Substitutions in a nanobody designed against an Actinomycetes monooxygenase

The target is a monooxygenase from Actinomycetes: MHAQLTFFDGPRSPAEIAAADYAGRNRIQPALAGFDVRTYVLRRDDGSAVIITFAEDEQTLLDAQKAVLGTALLPDEDPALLPGADRVEIYPVVRVTPEGA

The starting binder is this nanobody, numbered sequentially along its chain: QVQLQESGGGLVQPGGSLRLSCAASGFTKKMQIISWVRQAPGEGREWVSAILIELDVDYYADSVKGRFTIARDNVKNTLYLLMDSLKSDDTAVYYCARGRGFGTGLAVADIWGQGTQVTVSS

The predicted pose of the binder on its target:
């Protein structure tokens, strides 16, 4: 199991947060539908965020990232509201508690 | 402070090869998506290739897949587009551009180079 951490530095405006949620639900999640991944969106009050994606192996994360990279913006998306991520890291998962989860 | 400068364009025959360079300065350790985008006369800008630098993940438009290769020299802070099997349809001004990150896709950039002309004459 591996996890990808994607960091979005703050501050992010309410409009940017709404745009990121729209992109997540309508463009990114559909692009990931064929991948065995689980994603958590973590957000602070200033709008900064970390997206954590778990997959069985690193190659699944890289393939998923390639699929997202290939998406075209939807007609209603405003690129000025989507400043994007500042850092991305991949880690092996070395322990899960409780074990056997 | 990020600056991008393309070079390596020129006139080639169909089936020929070119290597484009994108010299980058002012880059930090922050994640960057760098793209090659082209614009043919009278057309809109067309995305060609991109790399997510921190993961070394690349993507190619279907029209160039298998013919174009993106490469990077981190010491020189330079991105390359290796173009093989060139066709007349590849004639365009080629730009390198910094993408706006993970959530915007590839056709959107906030920093653009000045472009380099590629002409494939029949």
């Amino acid at each position: 199991m591996h996890a990808q951490l994607t960091f979005f530095d703050g501050p992010r405006s309410p409009a940017e947060i709404a745009a990121a949620d729209y992109a997540g639900r309508n463009r990114i999640q559909p692009a990931l539908a064929g991948f065995d991944v689980r994603t958590y969106v973590l957000r602070r009050d200033d709008g900064s965020a970390v997206i954590i994606t778990f997959a069985e192996d690193e190659q699944t994360l890289l393939d998923a990232q390639k699929a997202v990279l290939g998406t075209a913006l939807l007609p209603d998306e405003d690129p000025a509201l989507l400043p994007g991520a500042d850092r991305v890291e991949i880690y092996p998962v070395v322990r899960v508690t409780p074990e056997g989860a | 402070q990020v600056q991008l400068q393309e070079s390596g364009g020129g006139l080639v025959q169909p089936g020929g090869s070119l290597r484009l360079s994108c010299a980058a300065s002012g880059f930090t350790k922050k994640m960057q998506i760098i793209s090659w985008v082209r614009q043919a006369p009278g057309e809109g800008r067309e995305w060609v290739s991109a790399i997510l630098i921190e993961l070394d993940v690349d993507y190619y438009a279907d029209s160039v897949k298998g013919r174009f290769t993106i490469a990077r020299d981190n010491v020189k802070n330079t991105l390359y587009l290796l173009m093989d099997s060139l066709k007349s349809d590849d004639t365009a001004v080629y730009y390198c551009a910094r993408g706006r990150g993970f959530g915007t896709g590839l056709a959107v950039a906030d920093i653009w180079g000045q472009g380099t002309q590629v002409t494939v004459s029949s």

All structures here are computed rather than measured, so read every effect on binding as a prediction.

Binder A50, in CDR2, only grazes target L69. Consider A50L, which is predicted to worsen binding. The variant has no reliable pose, so its contacts are unknown, but leucine may be too large for the space beside L69. The starting binder remains the parent sequence.

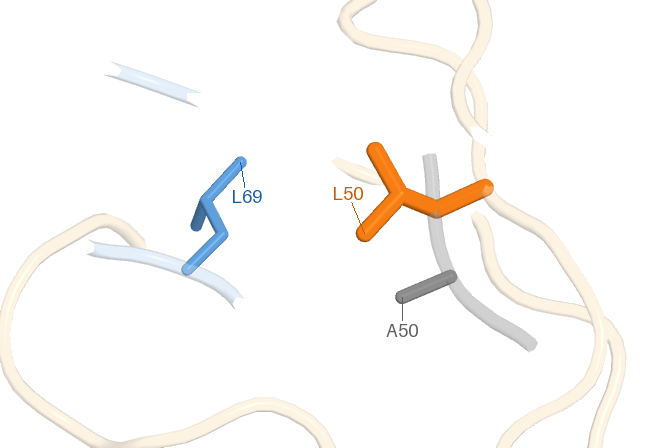
A50L is shown beside target L69, with the old side chain gray, the new one orange and the target blue. The close-ups each come from a single predicted structure, whose polar contacts are dashed; the text follows the consensus of the predictions, so the two can differ.

Binder L55 rests against target L62, V88 and I90, and binder T104 against target L82. If the binder is given L55Y+T104I, it is predicted to bind the target worse. No dependable pose emerges. Tyrosine may fit the aliphatic patch poorly, though either substitution could be responsible.

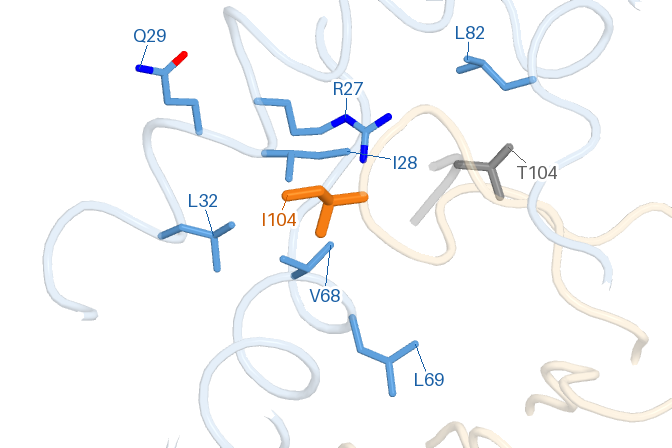
T104I is overlaid on the parent pose among target R27, I28, V68, L69 and L82.

Binder E54 touches target V88 and hydrogen-bonds to its backbone, while binder T104 meets target L82. The binder is modified through E54W+T104L, and its predicted affinity falls. Its placement is uncertain, but tryptophan cannot accept a hydrogen bond as glutamate does, which may contribute.

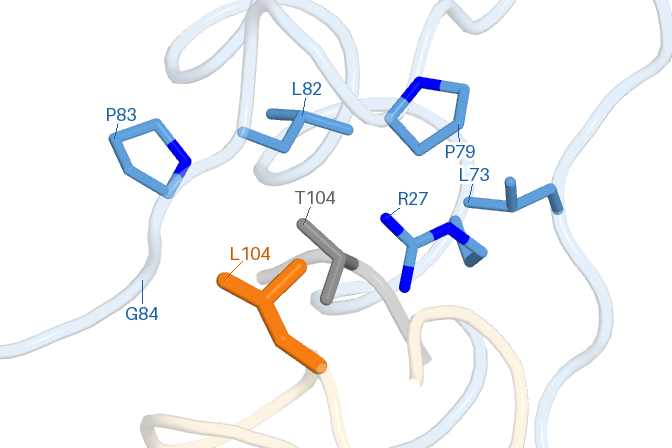
T104L is shown with target R27, L73, P79 and L82.

Consider E54R+Y59F, which alters the same contact with target V88 along with the tyrosine lying on target L69 and G70. Modeled binding worsens, and the pose is unresolved. Either the reversed charge or the missing hydroxyl could matter.

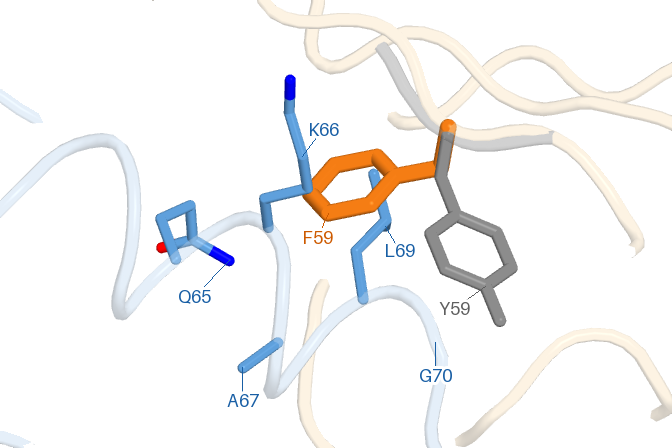
Y59F is overlaid on the parent pose near target Q65, K66, L69 and G70.

Binder F102, in CDR3, lies against target Q65 and V68, and binder E54 against target V88. Given E54L+F102S, the binder is expected to bind far worse. There is no trustworthy pose, but giving up a hydrogen-bonding carboxylate and a large ring together may weaken the modeled hold of both loops.

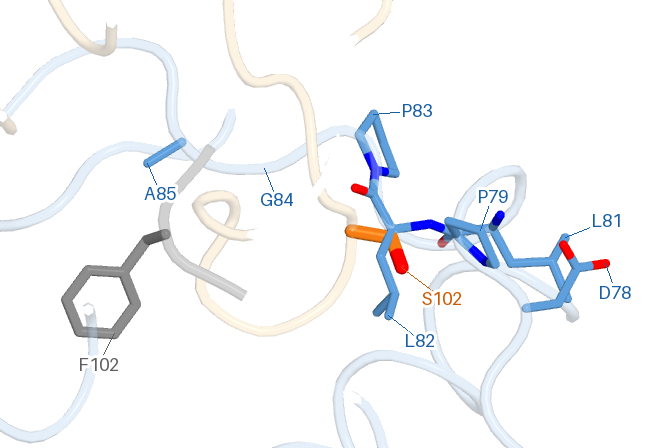
F102S is overlaid on the parent pose near target P79, L82, P83 and A85.

Binder V57 sits against target L62, Q65 and K66, and the backbone of binder G103 hydrogen-bonds to target R27. With V57I+G103Q, predicted affinity holds about steady. I57 keeps the same partners, while Q103 retains the backbone bond and reaches target F8 and I28. The added contact brings no evident gain, and the parent sequence stays.

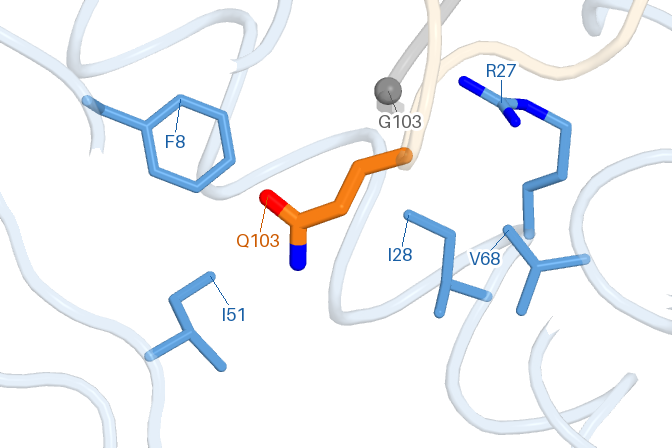
G103Q is shown with target F8, R27, I28, I51 and V68.

Binder I33, in CDR1, touches target L69. Consider I33R, which leaves predicted binding about the same. R33 still meets L69, plausibly through the hydrocarbon part of its side chain. Binder G103 and T104 lose their contacts with target R27 and L82, respectively, suggesting that these are dispensable. The substitution is not kept.

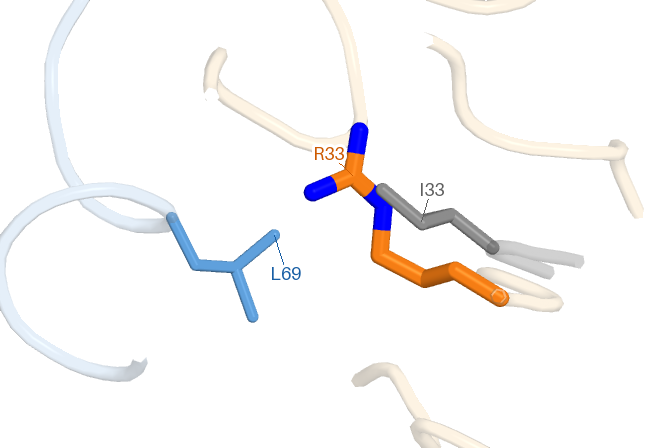
I33R is shown beside target L69.

Binder L55 covers target L62, V88 and I90, and binder D58 forms a salt bridge with target K66. In CDR3, G103 bonds to target R27 and L106 touches target L69. If the binder receives L55F+D58S+G103K+L106D, it is predicted to bind far worse. No clear pose results. Losing the salt bridge and putting a charge beside a leucine are both plausible costs.

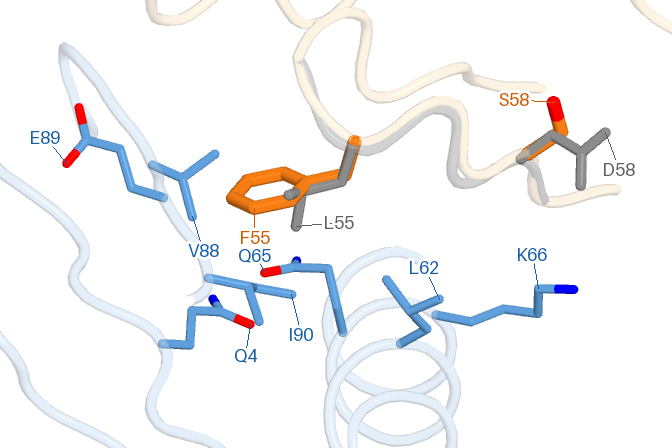
L55F+D58S is overlaid on the parent pose near target L62, K66, V88 and I90.

Binder L52, L55, V57 and Y59 together cover the target's helical residues L62, Q65, K66, L69 and G70, plus its strand residues V88 and I90. The binder is modified through L52N+L55Y+V57E+Y59N, and its computed affinity falls sharply. The pose is uncertain, but this largely hydrophobic face may tolerate so much polarity poorly.

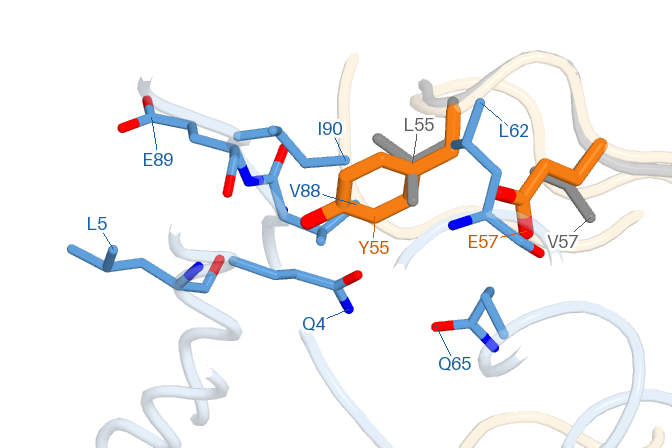
L55Y+V57E is overlaid on the parent pose near target L62, Q65, V88 and I90.

Binder M31 touches target A85, R87 and V88 and shares a backbone hydrogen bond with target D86. Binder E54 bonds to target V88, while binder A50 skims target L69 and binder G101 skims target G84 and A85. Consider M31H+A50S+E54W+G101S, which is expected to worsen binding. Without a settled pose the cause is unclear, although E54W also appears in an earlier unfavorable variant.

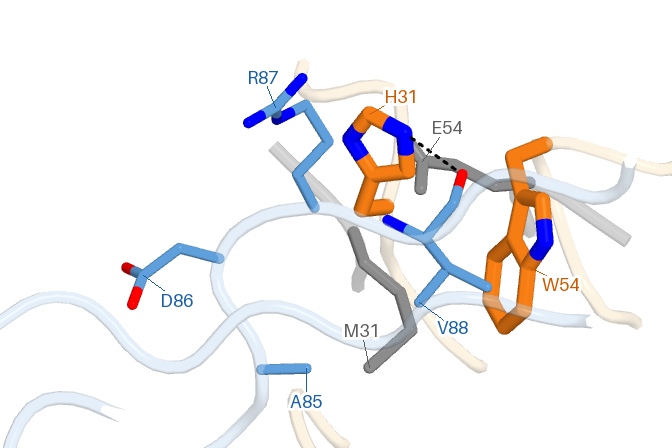
M31H+E54W is shown with target A85, D86, R87 and V88.

If the binder is given L55K alone, replacing the leucine on target L62, V88 and I90, it is predicted to bind worse. The variant cannot be placed reliably, but here the effect belongs to one position. Together with the tyrosine and phenylalanine variants, it suggests that this patch prefers a medium-sized aliphatic side chain to a charge or a ring.

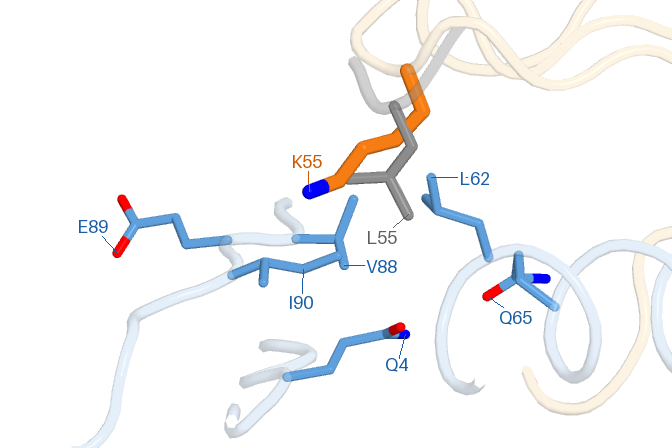
L55K is overlaid on the parent pose near target L62, Q65, V88 and I90.

Binder A50 makes only glancing contact with target L69, as binder R100 does with target P83 and G84. With A50W+R100F, predicted affinity drops steeply, and no convincing pose remains. As with A50L, crowding is a reasonable guess, though R100F may share the blame.

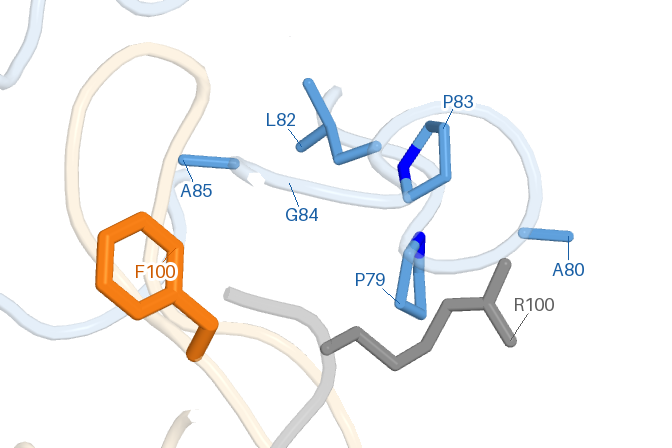
R100F is overlaid on the parent pose near target P79, L82, P83 and G84.

Binder G101 brushes the target loop at G84 and A85. Consider G101V, which greatly improves predicted binding. V101 settles against target L82, while binder L55 leaves target L62, binder F102 leaves target Q65, and binder G103 loses its bond to target R27. Valine adds hydrophobic surface and restricts the backbone more than glycine does, so it may steer CDR3 into a better-fitting shape. This variant becomes the parent sequence.

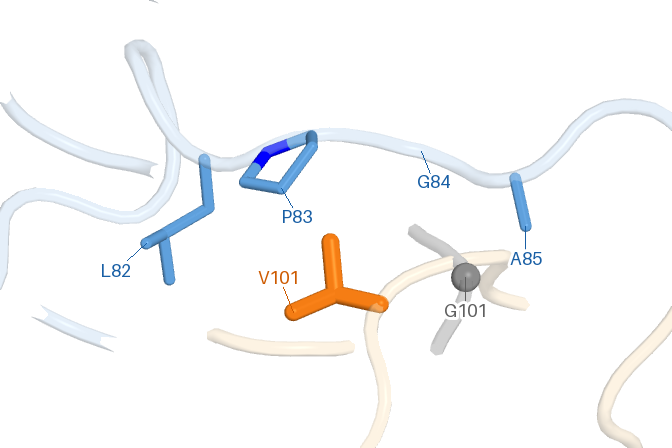
G101V is shown with target L82, P83, G84 and A85.

In this parent sequence, E54 rests on target V88, and A107 has no lasting contact with the target. Given E54Y+A107L, the binder is expected to bind far worse. No reliable pose is available to explain why, though the result fits the pattern of earlier variants that replace E54. Neither substitution is kept.

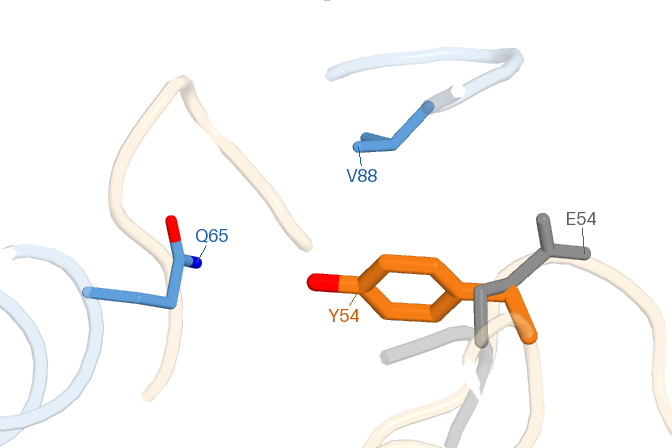
E54Y is shown with target Q65 and V88.

Binder M31 now touches target A85 and V88 and keeps its backbone bond to target D86. Binder T104 lies on target G70 and hydrogen-bonds to the backbone of target T71. The binder is modified through M31V+T104R, and its predicted affinity rises markedly. V31 pairs its backbone with target A85 and contacts target A85, R87 and V88. R104 forms backbone-to-backbone bonds with target L69 and T71, bonds to the backbone of target G70, and lies along G70 and A72.

Elsewhere, binder K30, Y59 and R100 gain contacts with target D86, K66 and P83, respectively, while binder D58 loses its salt bridge. Closer backbone pairing may explain the gain, but neither substitution is tested alone. Both enter the parent sequence.

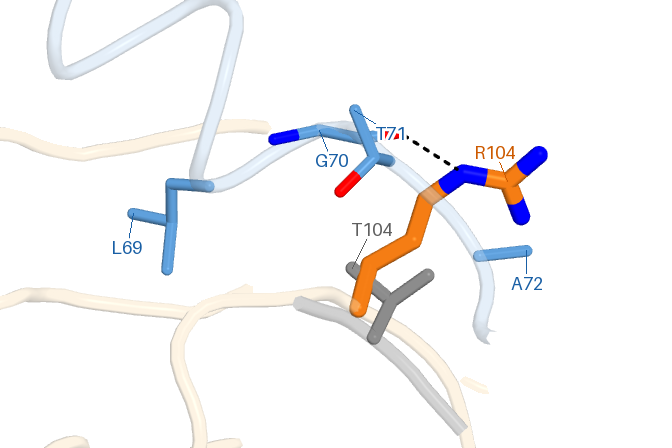
T104R is shown with target L69, G70, T71 and A72.

Binder F102 now touches target T6 and V68 and bonds through its backbone to target R27. Binder G103 only skims target R27, V68, L69 and T71, and binder D56 and G105 have no steady partners. Consider D56N+F102P+G103T+G105S, which improves modeled binding. P102 sits on target V68 and L69. T103 and S105 hydrogen-bond to the backbones of target T71 and L73, respectively, and both touch L73. N56 still has no steady partner, and binder R100 and V101 give up some packing, on target P83 and G84 and on target P79.

Proline may stiffen CDR3 while the small polar residues engage the target loop, although the individual effects cannot be separated. All four substitutions are carried into the parent sequence.

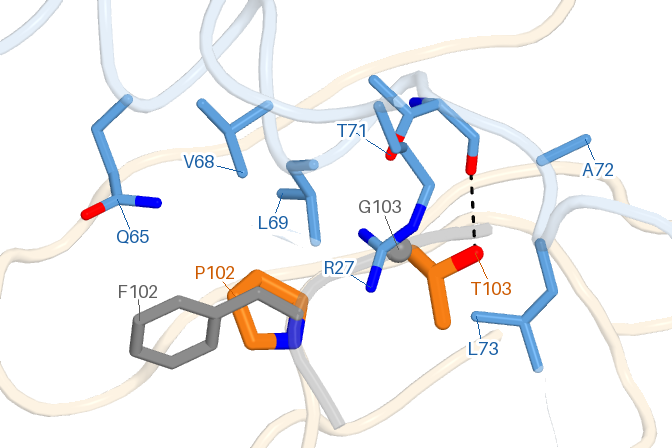
F102P+G103T is shown with target R27, V68, L69, T71 and L73.

Binder E54 rests on target V88, and binder R104 runs along target L69 to A72. If the binder is given E54D+R104Y, it is predicted to bind far worse. The shorter D54 scarcely reaches V88, Y104 keeps only the backbone bond to L69, and binder R100 loses a hydrogen bond to target P83. These losses probably account for the decline, and they illustrate how changing side chains can disturb backbone bonds. The parent sequence is retained.

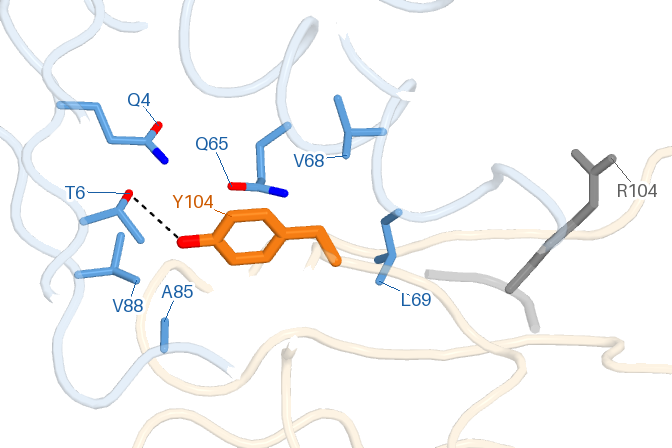
R104Y is shown with the old binder overlaid on the new pose, near target Q65, V68, L69, A85 and V88.

Binder A50 now sits against target L69, and binder L55 against target Q65, V88 and I90. Binder D58 grazes target K66 and L69, and binder S105 bonds to target L73. With A50V+L55R+D58A+S105R, predicted affinity falls sharply. The pose is undetermined, but added bulk at binder position 50 and a charge at 55 echo A50L and L55K. The variant is set aside.

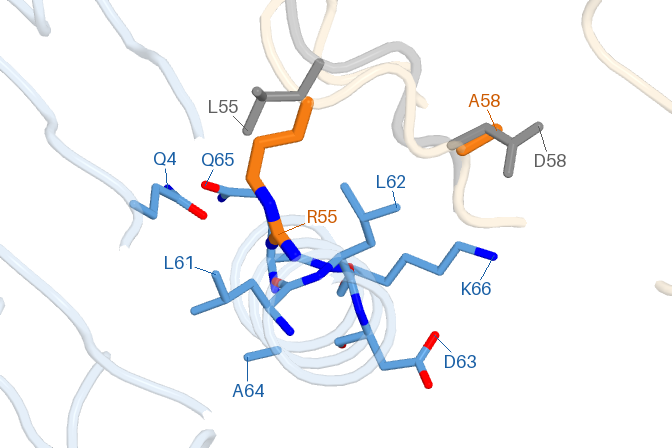
L55R+D58A is overlaid on the parent pose near target Q4, L62, Q65 and K66.

The best design overall is M31V+D56N+G101V+F102P+G103T+T104R+G105S, which has a confidently modeled interface and is predicted to bind far better than the start: QVQLQESGGGLVQPGGSLRLSCAASGFTKKVQIISWVRQAPGEGREWVSAILIELNVDYYADSVKGRFTIARDNVKNTLYLLMDSLKSDDTAVYYCARGRVPTRSLAVADIWGQGTQVTVSS

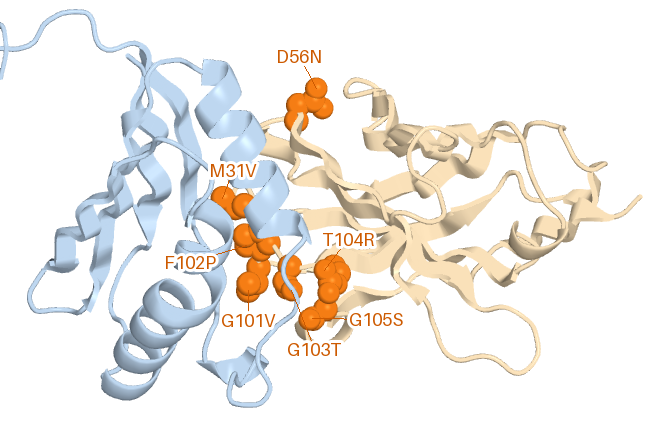
The whole final complex is shown with the target pale blue, the binder pale orange and the side chains that differ from the start as orange spheres.

Against this target, the predictions favor a binder that combines hydrophobic packing with hydrogen bonds to the target's backbone. The clearest single preference is valine at binder position 101, against target L82. The neighboring CDR3 residues are supported only in combination: proline at 102 on target V68 and L69, small polar side chains at 103 and 105, and arginine at 104, which together follow the target from L69 to L73. Valine at binder position 31, beside target A85, R87 and V88, has the same kind of support. Around these, binder K30 forms a salt bridge with target D86, binder R100 bonds to the backbone of target P83 and A85, and binder V108 touches target L73.

In CDR2, the predictions favor keeping a small A50 and an aliphatic L55, with L52, V57 and Y59 covering the target helix. They also favor leaving E54 beside target V88, though it is never changed alone. They disfavor bulk at binder position 50, a positive charge or probably a ring at 55, a broadly polar CDR2 face, and substitutions that disrupt the backbone pairing around position 104.